The starting design was a 114-residue nanobody (VHH) directed at a SprT-like domain-containing protein from a Candidatus Acetothermia bacterium.

Target sequence: MPHRRKRLRWIKIGLARYELRWTIEGLRDGEEDGLFDPVGGTIKLHPELRDQPAEAFYVLVHELLHALIYTYGPRMSEAREEDLVTRWAMPLAEALVESGLVNLKEIKL

Starting nanobody: QVQLVESGGGLVQVGGSLRLSCVVSGSIFRSYIIGWYRQAPGKRREMVADIIGEDVAVYAGSVKGRFTISRDNAKKTSYLQMNNVKPEDTGVYYCRLVSPGRYWGQGTQVTVSS

Co-folded model of the target and the binder:
């Protein structure tokens, strides 16, 4: 019997829907744990993170920040965007988990 | 360029304690989750502990209550305090940084003897 569990299959941002996928497709081997792919309509997480909810959640927050910038701006260079997202992802993830608003043991990814 | 160096491994008696350190050189240490993993011979590498920011720690069930992860952002260092060690804690311990990349240290051996 296949494992049945409630989990998020896609994330709506603005008018777009992004499938959350566990895949290495399009990830640079040895360099990336996640990717926001607006053309393919996906947010990708490295499959090794399936059993690492803290790491998976942090990577998801990182990619969601890219999706927000893509949808709402402002426009910026790729280097500037990555710097900003990297600086914000950790404190945002920490605030959500530390406050109890996100429970890592109950998160469905 | 980012490099991670683990230290503090060695021989420890069952029931004893050991503290591992992971020093990170290069970029923005505070922006990362720090994870500790271990690998025994012939076994898959397994997560031991992750720390988000300063205070949010997650542990594997097998080490909860015995191990404590911490970080010191000023020293760009994570610590894994191992208390009440057991033979199954024997293995090579690795630290890693999560996002923007997949960075691992070289590992430090911990051997628990009776």
């Amino acid at each position: 019997m296949p494992h049945r569990r409630k989990r998020l299959r896609w994330i709506k941002i603005g008018l777009a829907r992004y499938e959350l996928r566990w895949t290495i497709e399009g990830l640079r081997d040895g360099e990336e744990d996640g990717l926001f792919d607006p053309v393919g309509g996906t947010i990708k997480l490295h499959p090794e993170l399936r059993d690492q909810p803290a790491e998976a959640f942090y990577v998801l927050v990182h990619e969601l920040l890219h999706a927000l910038i893509y949808t709402y701006g402002p426009r910026m260079s790729e280097a500037r965007e990555e710097d900003l997202v990297t600086r914000w992802a950790m404190p945002l993830a920490e605030a959500l988990v530390e406050s109890g608003l996100v429970n890592l043991k109950e998160i469905k990814l | 360029q980012v490099q991670l160096v683990e230290s503090g491994g060695g021989l420890v008696q069952v029931g004893g304690s050991l503290r591992l350190s992971c020093v990170v050189s290069g970029s923005i240490f505070r922006s990362y989750i720090i994870g500790w993993y271990r690998q025994a011979p012939g076994k898959r590498r397994e997560m031991v502990a992750d720390i988000i920011g300063e205070d949010v720690a997650v542990y594997a069930g097998s080490v909860k209550g015995r191990f404590t992860i911490s970080r010191d952002n000023a020293k760009k260092t994570s610590y894994l305090q191992m208390n009440n060690v057991k033979p199954e804690d024997t293995g090579v311990y690795y630290c890693r940084l999560v996002s923007p990349g997949r960075y691992w240290g070289q590992g430090t051996q911990v051997t628990v003897s009776s």

Every structure and outcome here was computed, and no affinity was measured. Residues are numbered sequentially along each chain, without an antibody numbering scheme.

The nanobody sat across a largely helical surface. In CDR1, I28 and S31 rested on target T86, and I33 lay against target E55, Y58 and M90. In CDR2, I52 met target A54, M90 and E94, while V56 covered target V97 and E98. CDR3 faced acidic side chains, with R96 forming salt bridges to target D33 and E55, and R102 to target D33 and E48. From the framework, Y37 hydrogen-bonded to target E55 and joined M47 against target Q52.

Each design was made from, and compared with, the best sequence up to that point, called the parent sequence.

## Design 1: Y32K

Y32 in CDR1, which only grazed target M90, became lysine. The design scored below the parent sequence, and no reliable binding pose emerged. So light a contact explains little, though the ring may have helped support the loop.

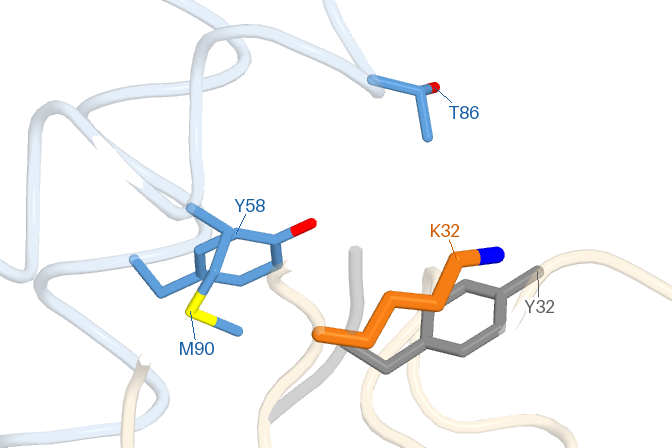
Y32K overlaid on the parent pose near target Y58, T86 and M90, with the old side chain gray, the new one orange and target residues blue. Here and below, any dashes link polar atoms that lie close in one sampled model; the text follows the consensus of the predictions, so the two can differ.

## Design 2: I52F

Phenylalanine replaced I52 in CDR2, which lay against target A54, M90 and E94. This came out behind in the prediction, with its placement uncertain. The larger ring may have been hard to accommodate with the loop seated as it was in this parent.

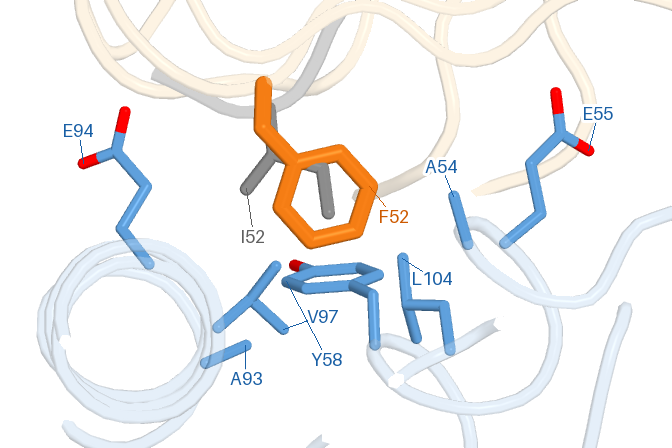
I52F among target A54, E55, Y58, A93, E94, V97 and L104.

## Design 3: V56N

V56, the CDR2 residue covering target V97 and E98, was changed to asparagine. The modelled interaction got weaker, and the complex could not be modelled with confidence. Asparagine lacks valine's compact, β-branched shape, which may have mattered here.

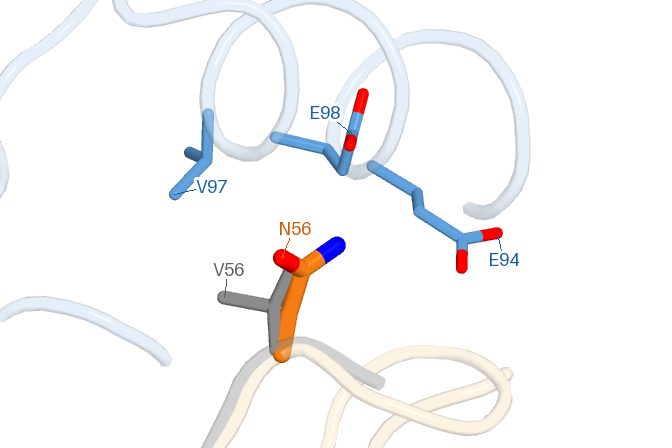
V56N superimposed on the parent pose beside target E94, V97 and E98.

## Design 4: V56T

The same valine, still against target V97 and E98, became threonine. Predicted affinity rose, and V56T entered the parent sequence.

T56 lay against target E94 and hydrogen-bonded to it through both backbone and side chain. Threonine keeps valine's branching and adds a hydroxyl, which probably suited the glutamate better than asparagine's amide did. Other binder residues shifted too: I52 left target A54 and E94 for V97, Y32 settled on target T86, and D55 came near the like-charged target E94.

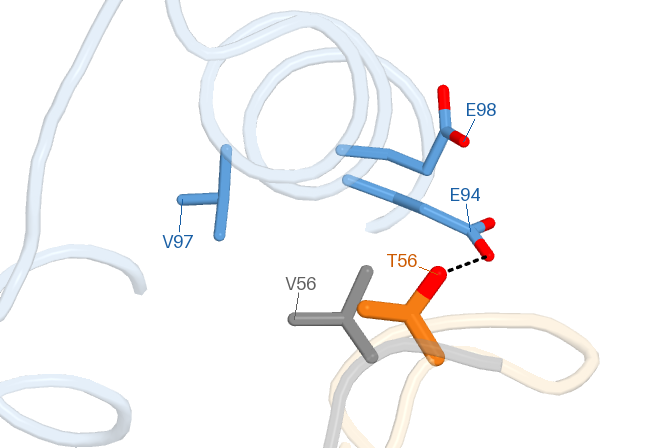
V56T with target E94, V97 and E98.

## Design 5: I52F

With T56 in place, binder I52 rested on target V97 and was again changed to phenylalanine. The result was a large predicted loss, with no dependable pose. The contacts offered no clear cause, though this parent too may have held the ring at an awkward angle.

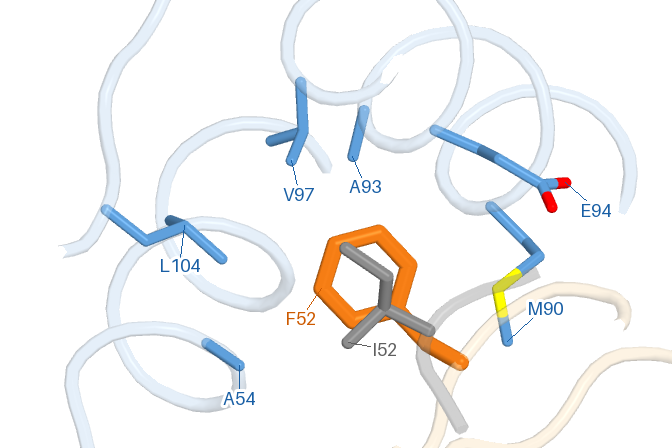
I52F surrounded by target A54, M90, A93, E94, V97 and L104.

## Design 6: G53S

Serine replaced G53, a CDR2 residue in faint contact with target M90 and E94. The design scored far below the parent sequence and could not be placed reliably. Glycine allows backbone angles that other residues resist, and the loop may have needed that freedom in this particular parent.

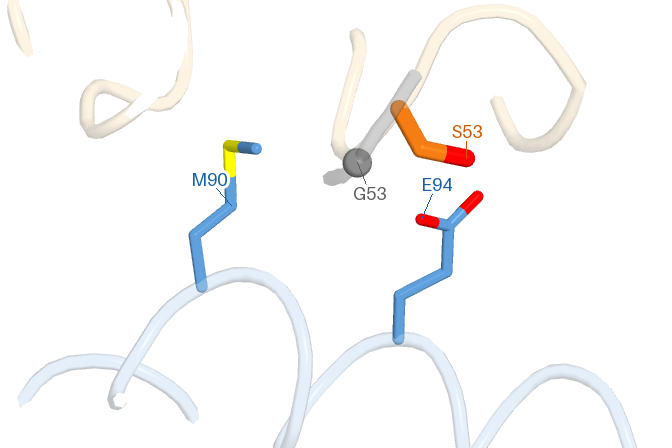
G53S laid onto the parent pose near target M90 and E94.

## Design 7: I33L, D55T and P100L

Three changes were made together, one in each CDR. I33 had leaned on target Y58, and D55 had sat near the like charge of target E94. P100 had touched target H62 and shared a backbone-to-backbone hydrogen bond with target D33. The design came out far ahead in the prediction, and all three changes were carried forward.

L33 contacted target E55 as well as Y58, and T55 made a backbone hydrogen bond to target E94, while L100 only brushed target D33. Elsewhere, binder I52 reached target A93, V58 met target A54, and S99 hydrogen-bonded to target H62, although Y37 lost target Q52. Relief of charge repulsion and a closer fit for leucine are both plausible contributors, but no change was tested alone against the earlier parent.

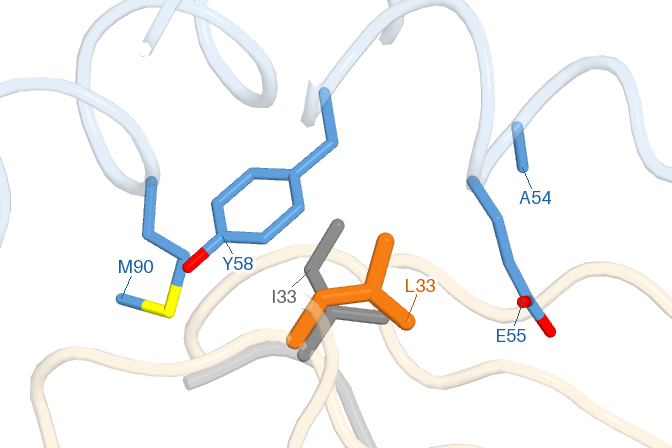
I33L with target A54, E55, Y58 and M90.

## Design 8: L100N

L100 in CDR3, at the fringe of target D33, became asparagine. Predicted affinity fell. N100 made only glancing contacts with target E31, E32, D33 and E82. The binder also lost the hydrogen bond from S99 to target H62, along with the packing of V58 on target A54 and of R102 on target E48. Position 100 may therefore have acted mainly by positioning the rest of the interface.

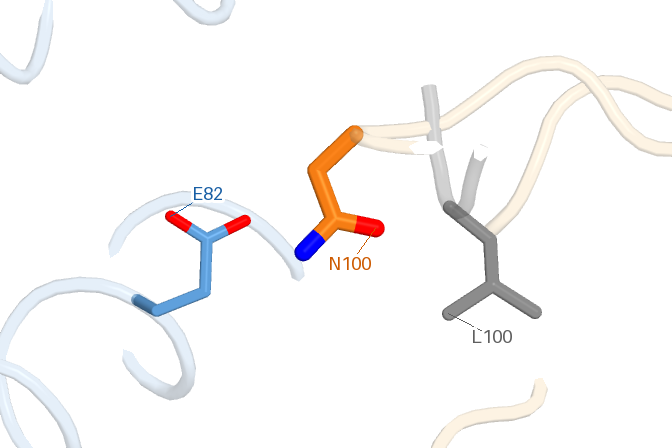
L100N near target E82.

## Design 9: S31G

Glycine replaced S31 in CDR1, which touched target T86 and made a backbone hydrogen bond to target Y58. The prediction was essentially unchanged, and the parent kept serine. G31 preserved the hydrogen bond but lost target T86, and binder R102 no longer lay as closely against target D33. The serine side chain apparently added little.

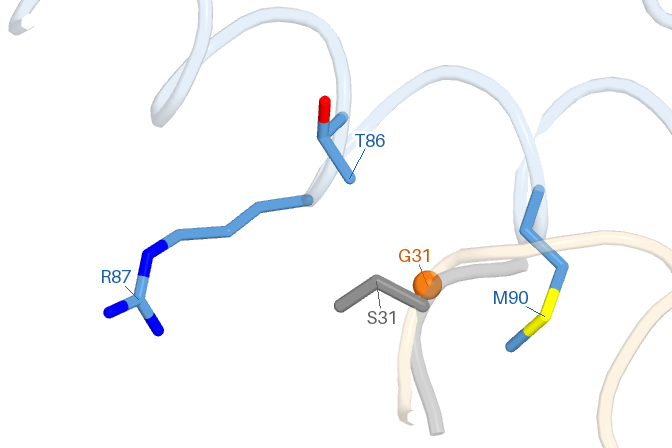
S31G beside target T86, R87 and M90.

## Design 10: I28L, Y32D and G53Y

In CDR1, I28 had skimmed target D83 and R87, and Y32 had rested on target T86. In CDR2, G53 had lightly touched target M90 and E94. With leucine, aspartate and tyrosine in their respective places, the modelled interaction got much weaker and no trustworthy pose remained. Losing the ring at 32 or adding bulk at 53 could have been responsible, but the effects could not be separated.

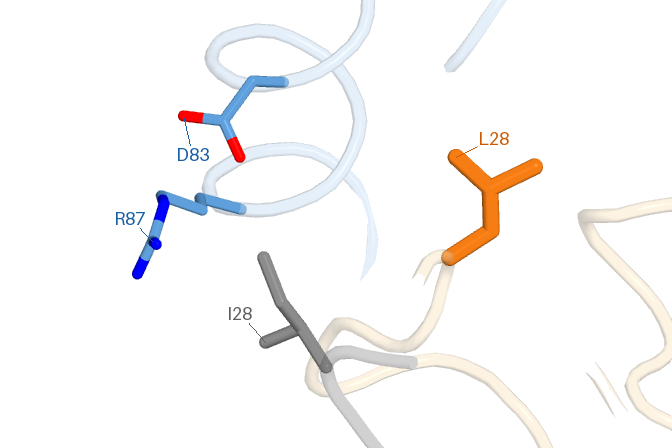
I28L overlaid on the parent pose near target D83 and R87.

## Design 11: L33K

L33 in CDR1 lay against target E55 and Y58 and was changed to lysine. This brought a large predicted loss and left the binding mode unresolved. Although a nearby glutamate might seem to invite a positive charge, binder R96 already paired with it. The position probably needed nonpolar packing against the tyrosine, where burying a charge would be costly.

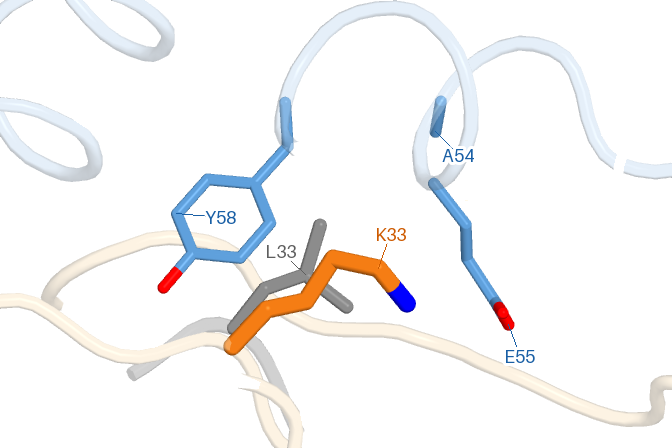
L33K superimposed on the parent pose with target A54, E55 and Y58.

## Design 12: R96A

Alanine replaced R96, the CDR3 residue that formed salt bridges with target D33 and E55. Predicted affinity fell sharply, and the model found no convincing arrangement. Arginine can span neighbouring carboxylates, so its removal probably left these acidic groups without a key partner.

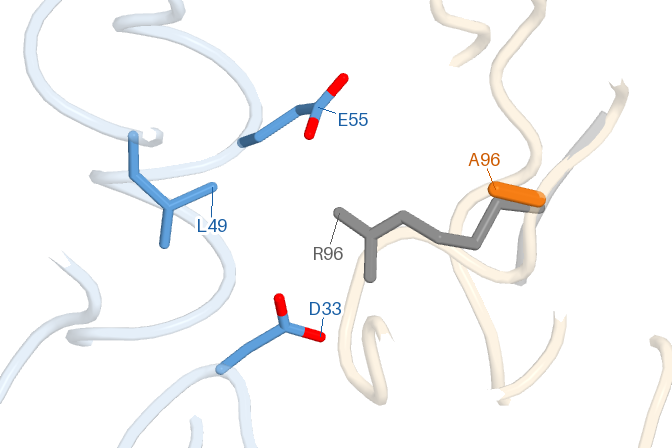
R96A laid onto the parent pose near target D33, L49 and E55.

## Design 13: T55N

T55 in CDR2, whose backbone hydrogen-bonded to target E94, became asparagine. The design scored level with the parent sequence, which retained threonine. N55 had only marginal contact with target E94, suggesting that the hydrogen bond was dispensable and that either neutral polar side chain would serve.

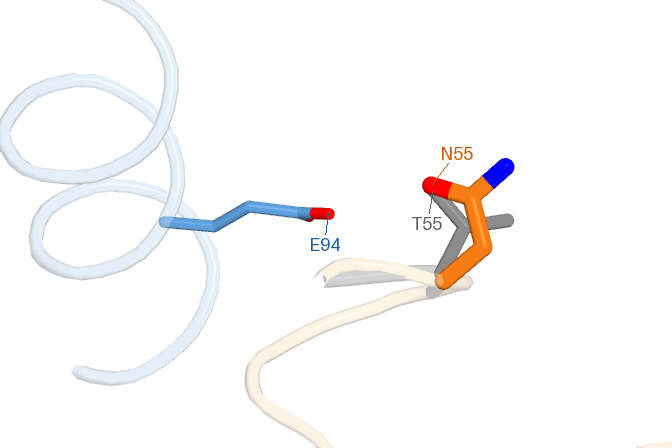
T55N next to target E94.

## Design 14: I52F

Binder I52, now resting on target A93, was changed to phenylalanine in the parent carrying L33, T55, T56 and L100. The modelled interaction got stronger, and F52 was kept.

The ring spread across target A54, M90, A93, E94 and V97, a mostly nonpolar patch where the small alanines leave room. Binder L33 gained target A54, G53 made a backbone hydrogen bond to target E94, and E54 drew up against that same glutamate. Since I52F had scored below both earlier parents, the changes from design 7 probably seated the loop so that the ring could fit.

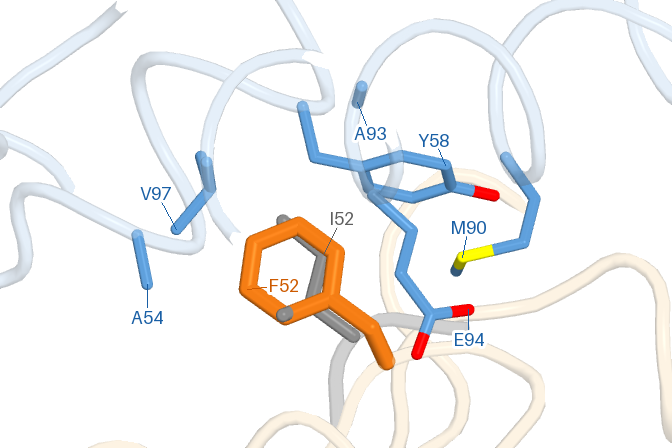
I52F amid target A54, Y58, M90, A93, E94 and V97.

## Design 15: S31Y, Y32K and V58A

S31 and Y32 in CDR1 both touched target T86, and S31 also made a backbone hydrogen bond to target Y58. Binder V58 in CDR2 sat against target A54. Changing them to tyrosine, lysine and alanine put the design far behind in the prediction, without a credible pose. Y32K had been a predicted loss by itself in design 1, but crowding at 31 or lost packing at 58 may also have contributed.

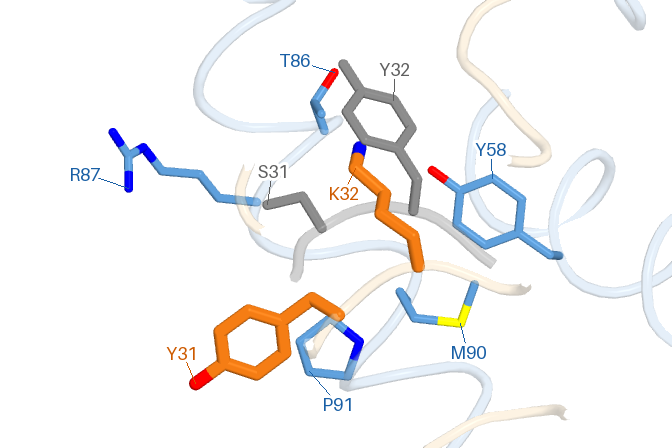
S31Y and Y32K with target Y58, T86, R87, M90 and P91.

## Design 16: F52A

F52 in CDR2, which covered target A54, M90, A93, E94 and V97, was cut back to alanine. The design scored far below the parent sequence, and its position on the target was uncertain. A methyl group presumably left empty much of the space that isoleucine or phenylalanine had occupied.

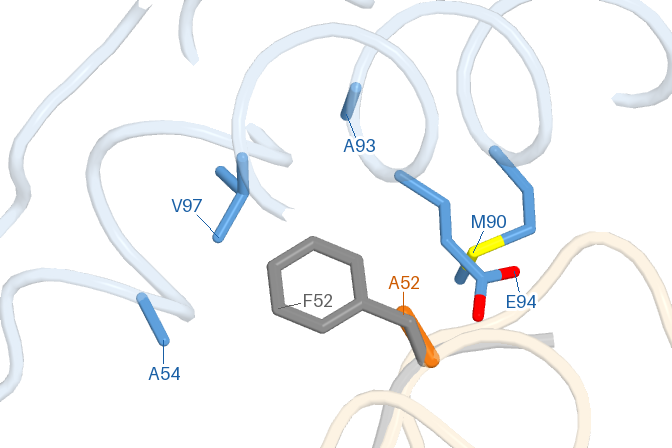
F52A overlaid on the parent pose among target A54, M90, A93, E94 and V97.

## Design 17: G53S

Serine again replaced binder G53, whose backbone now hydrogen-bonded to target E94. Predicted affinity held about steady, so the parent kept glycine.

S53 retained that bond and added another through its hydroxyl, while binder V98 gained a backbone hydrogen bond to target Y58. Against this, L33 lost target A54 and E55, and binder E54 lost its backbone bond to target E94. These effects may have cancelled. The contrast with design 6 suggests that tolerance for serine depended on the surrounding sequence.

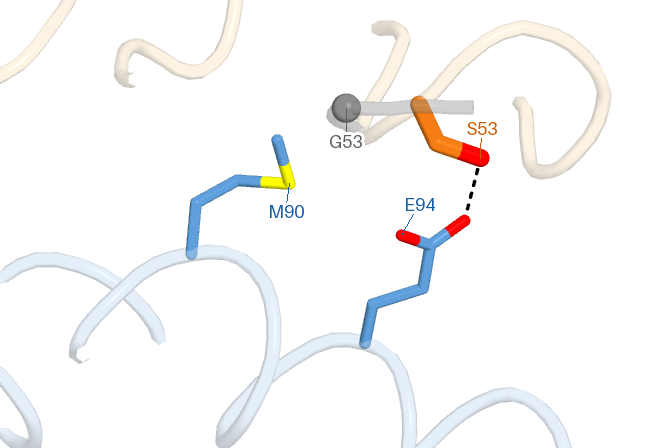
G53S beside target M90 and E94.

## Design 18: Y32I, F52H and R102D

Binder Y32 had rested on target T86, and F52 had filled the patch around target M90 and A93. R102 in CDR3 had formed salt bridges with target D33 and E48, made a backbone hydrogen bond with target E31, and lain along target E32 and H46. Changing them to isoleucine, histidine and aspartate produced a large predicted loss, with no well-defined complex. Reversing a charge beside acidic residues is a likely cause, though a more polar ring at 52 or the missing tyrosine could also have mattered.

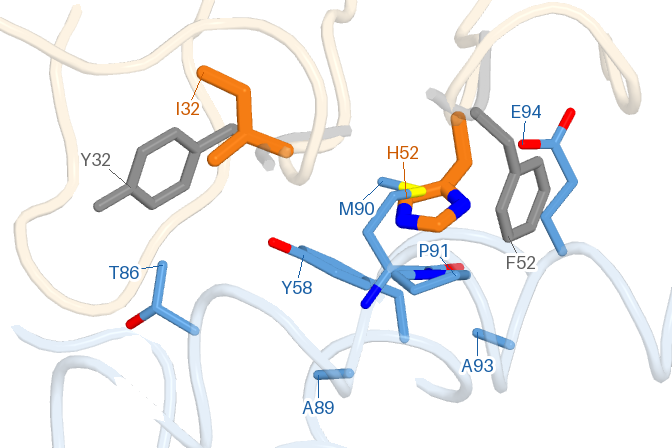
F52H and Y32I laid onto the parent pose near target Y58, T86, A89, M90, P91, A93 and E94.

## Best sequence and target preferences

Design 14 was the best overall, carrying I33L, I52F, D55T, V56T and P100L. It came out far ahead of the starting design in the prediction, and its interface was modelled with confidence.

Its sequence was: QVQLVESGGGLVQVGGSLRLSCVVSGSIFRSYLIGWYRQAPGKRREMVADIFGETTAVYAGSVKGRFTISRDNAKKTSYLQMNNVKPEDTGVYYCRLVSLGRYWGQGTQVTVSS

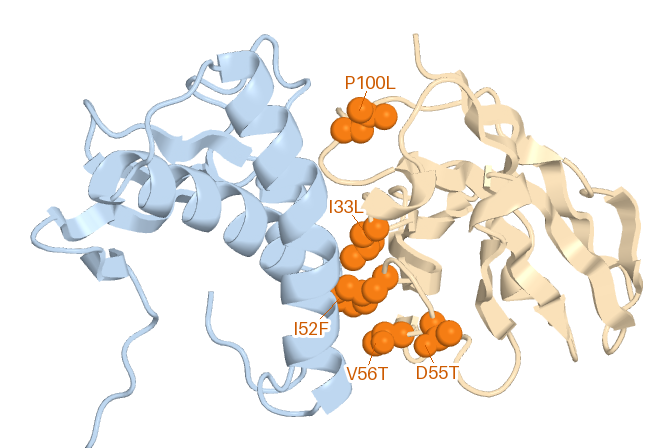
The whole final complex, with the target pale blue, the binder pale orange and side chains that differ from the start as orange spheres.

The predictions favored nonpolar packing at the centre of the site: leucine at binder position 33 against target A54, E55 and Y58, and phenylalanine at 52 across the patch around target M90, A93 and V97. The ring helped only once the changes from design 7 were present. Around target E94, they favored backbone hydrogen bonds from CDR2, with threonine at binder position 56, a neutral polar residue at 55, and glycine, or serine in the best parent, at 53.

The acidic region of target D33, E48 and E55 was best served in the models by arginines at binder positions 96 and 102, although only R96 was tested alone. Tyrosine was preferred at binder position 32, while 31 tolerated either serine or glycine. The predictions argued against lysine at binder position 32 or 33, alanine at 52 or 96, and asparagine at 56 or 100.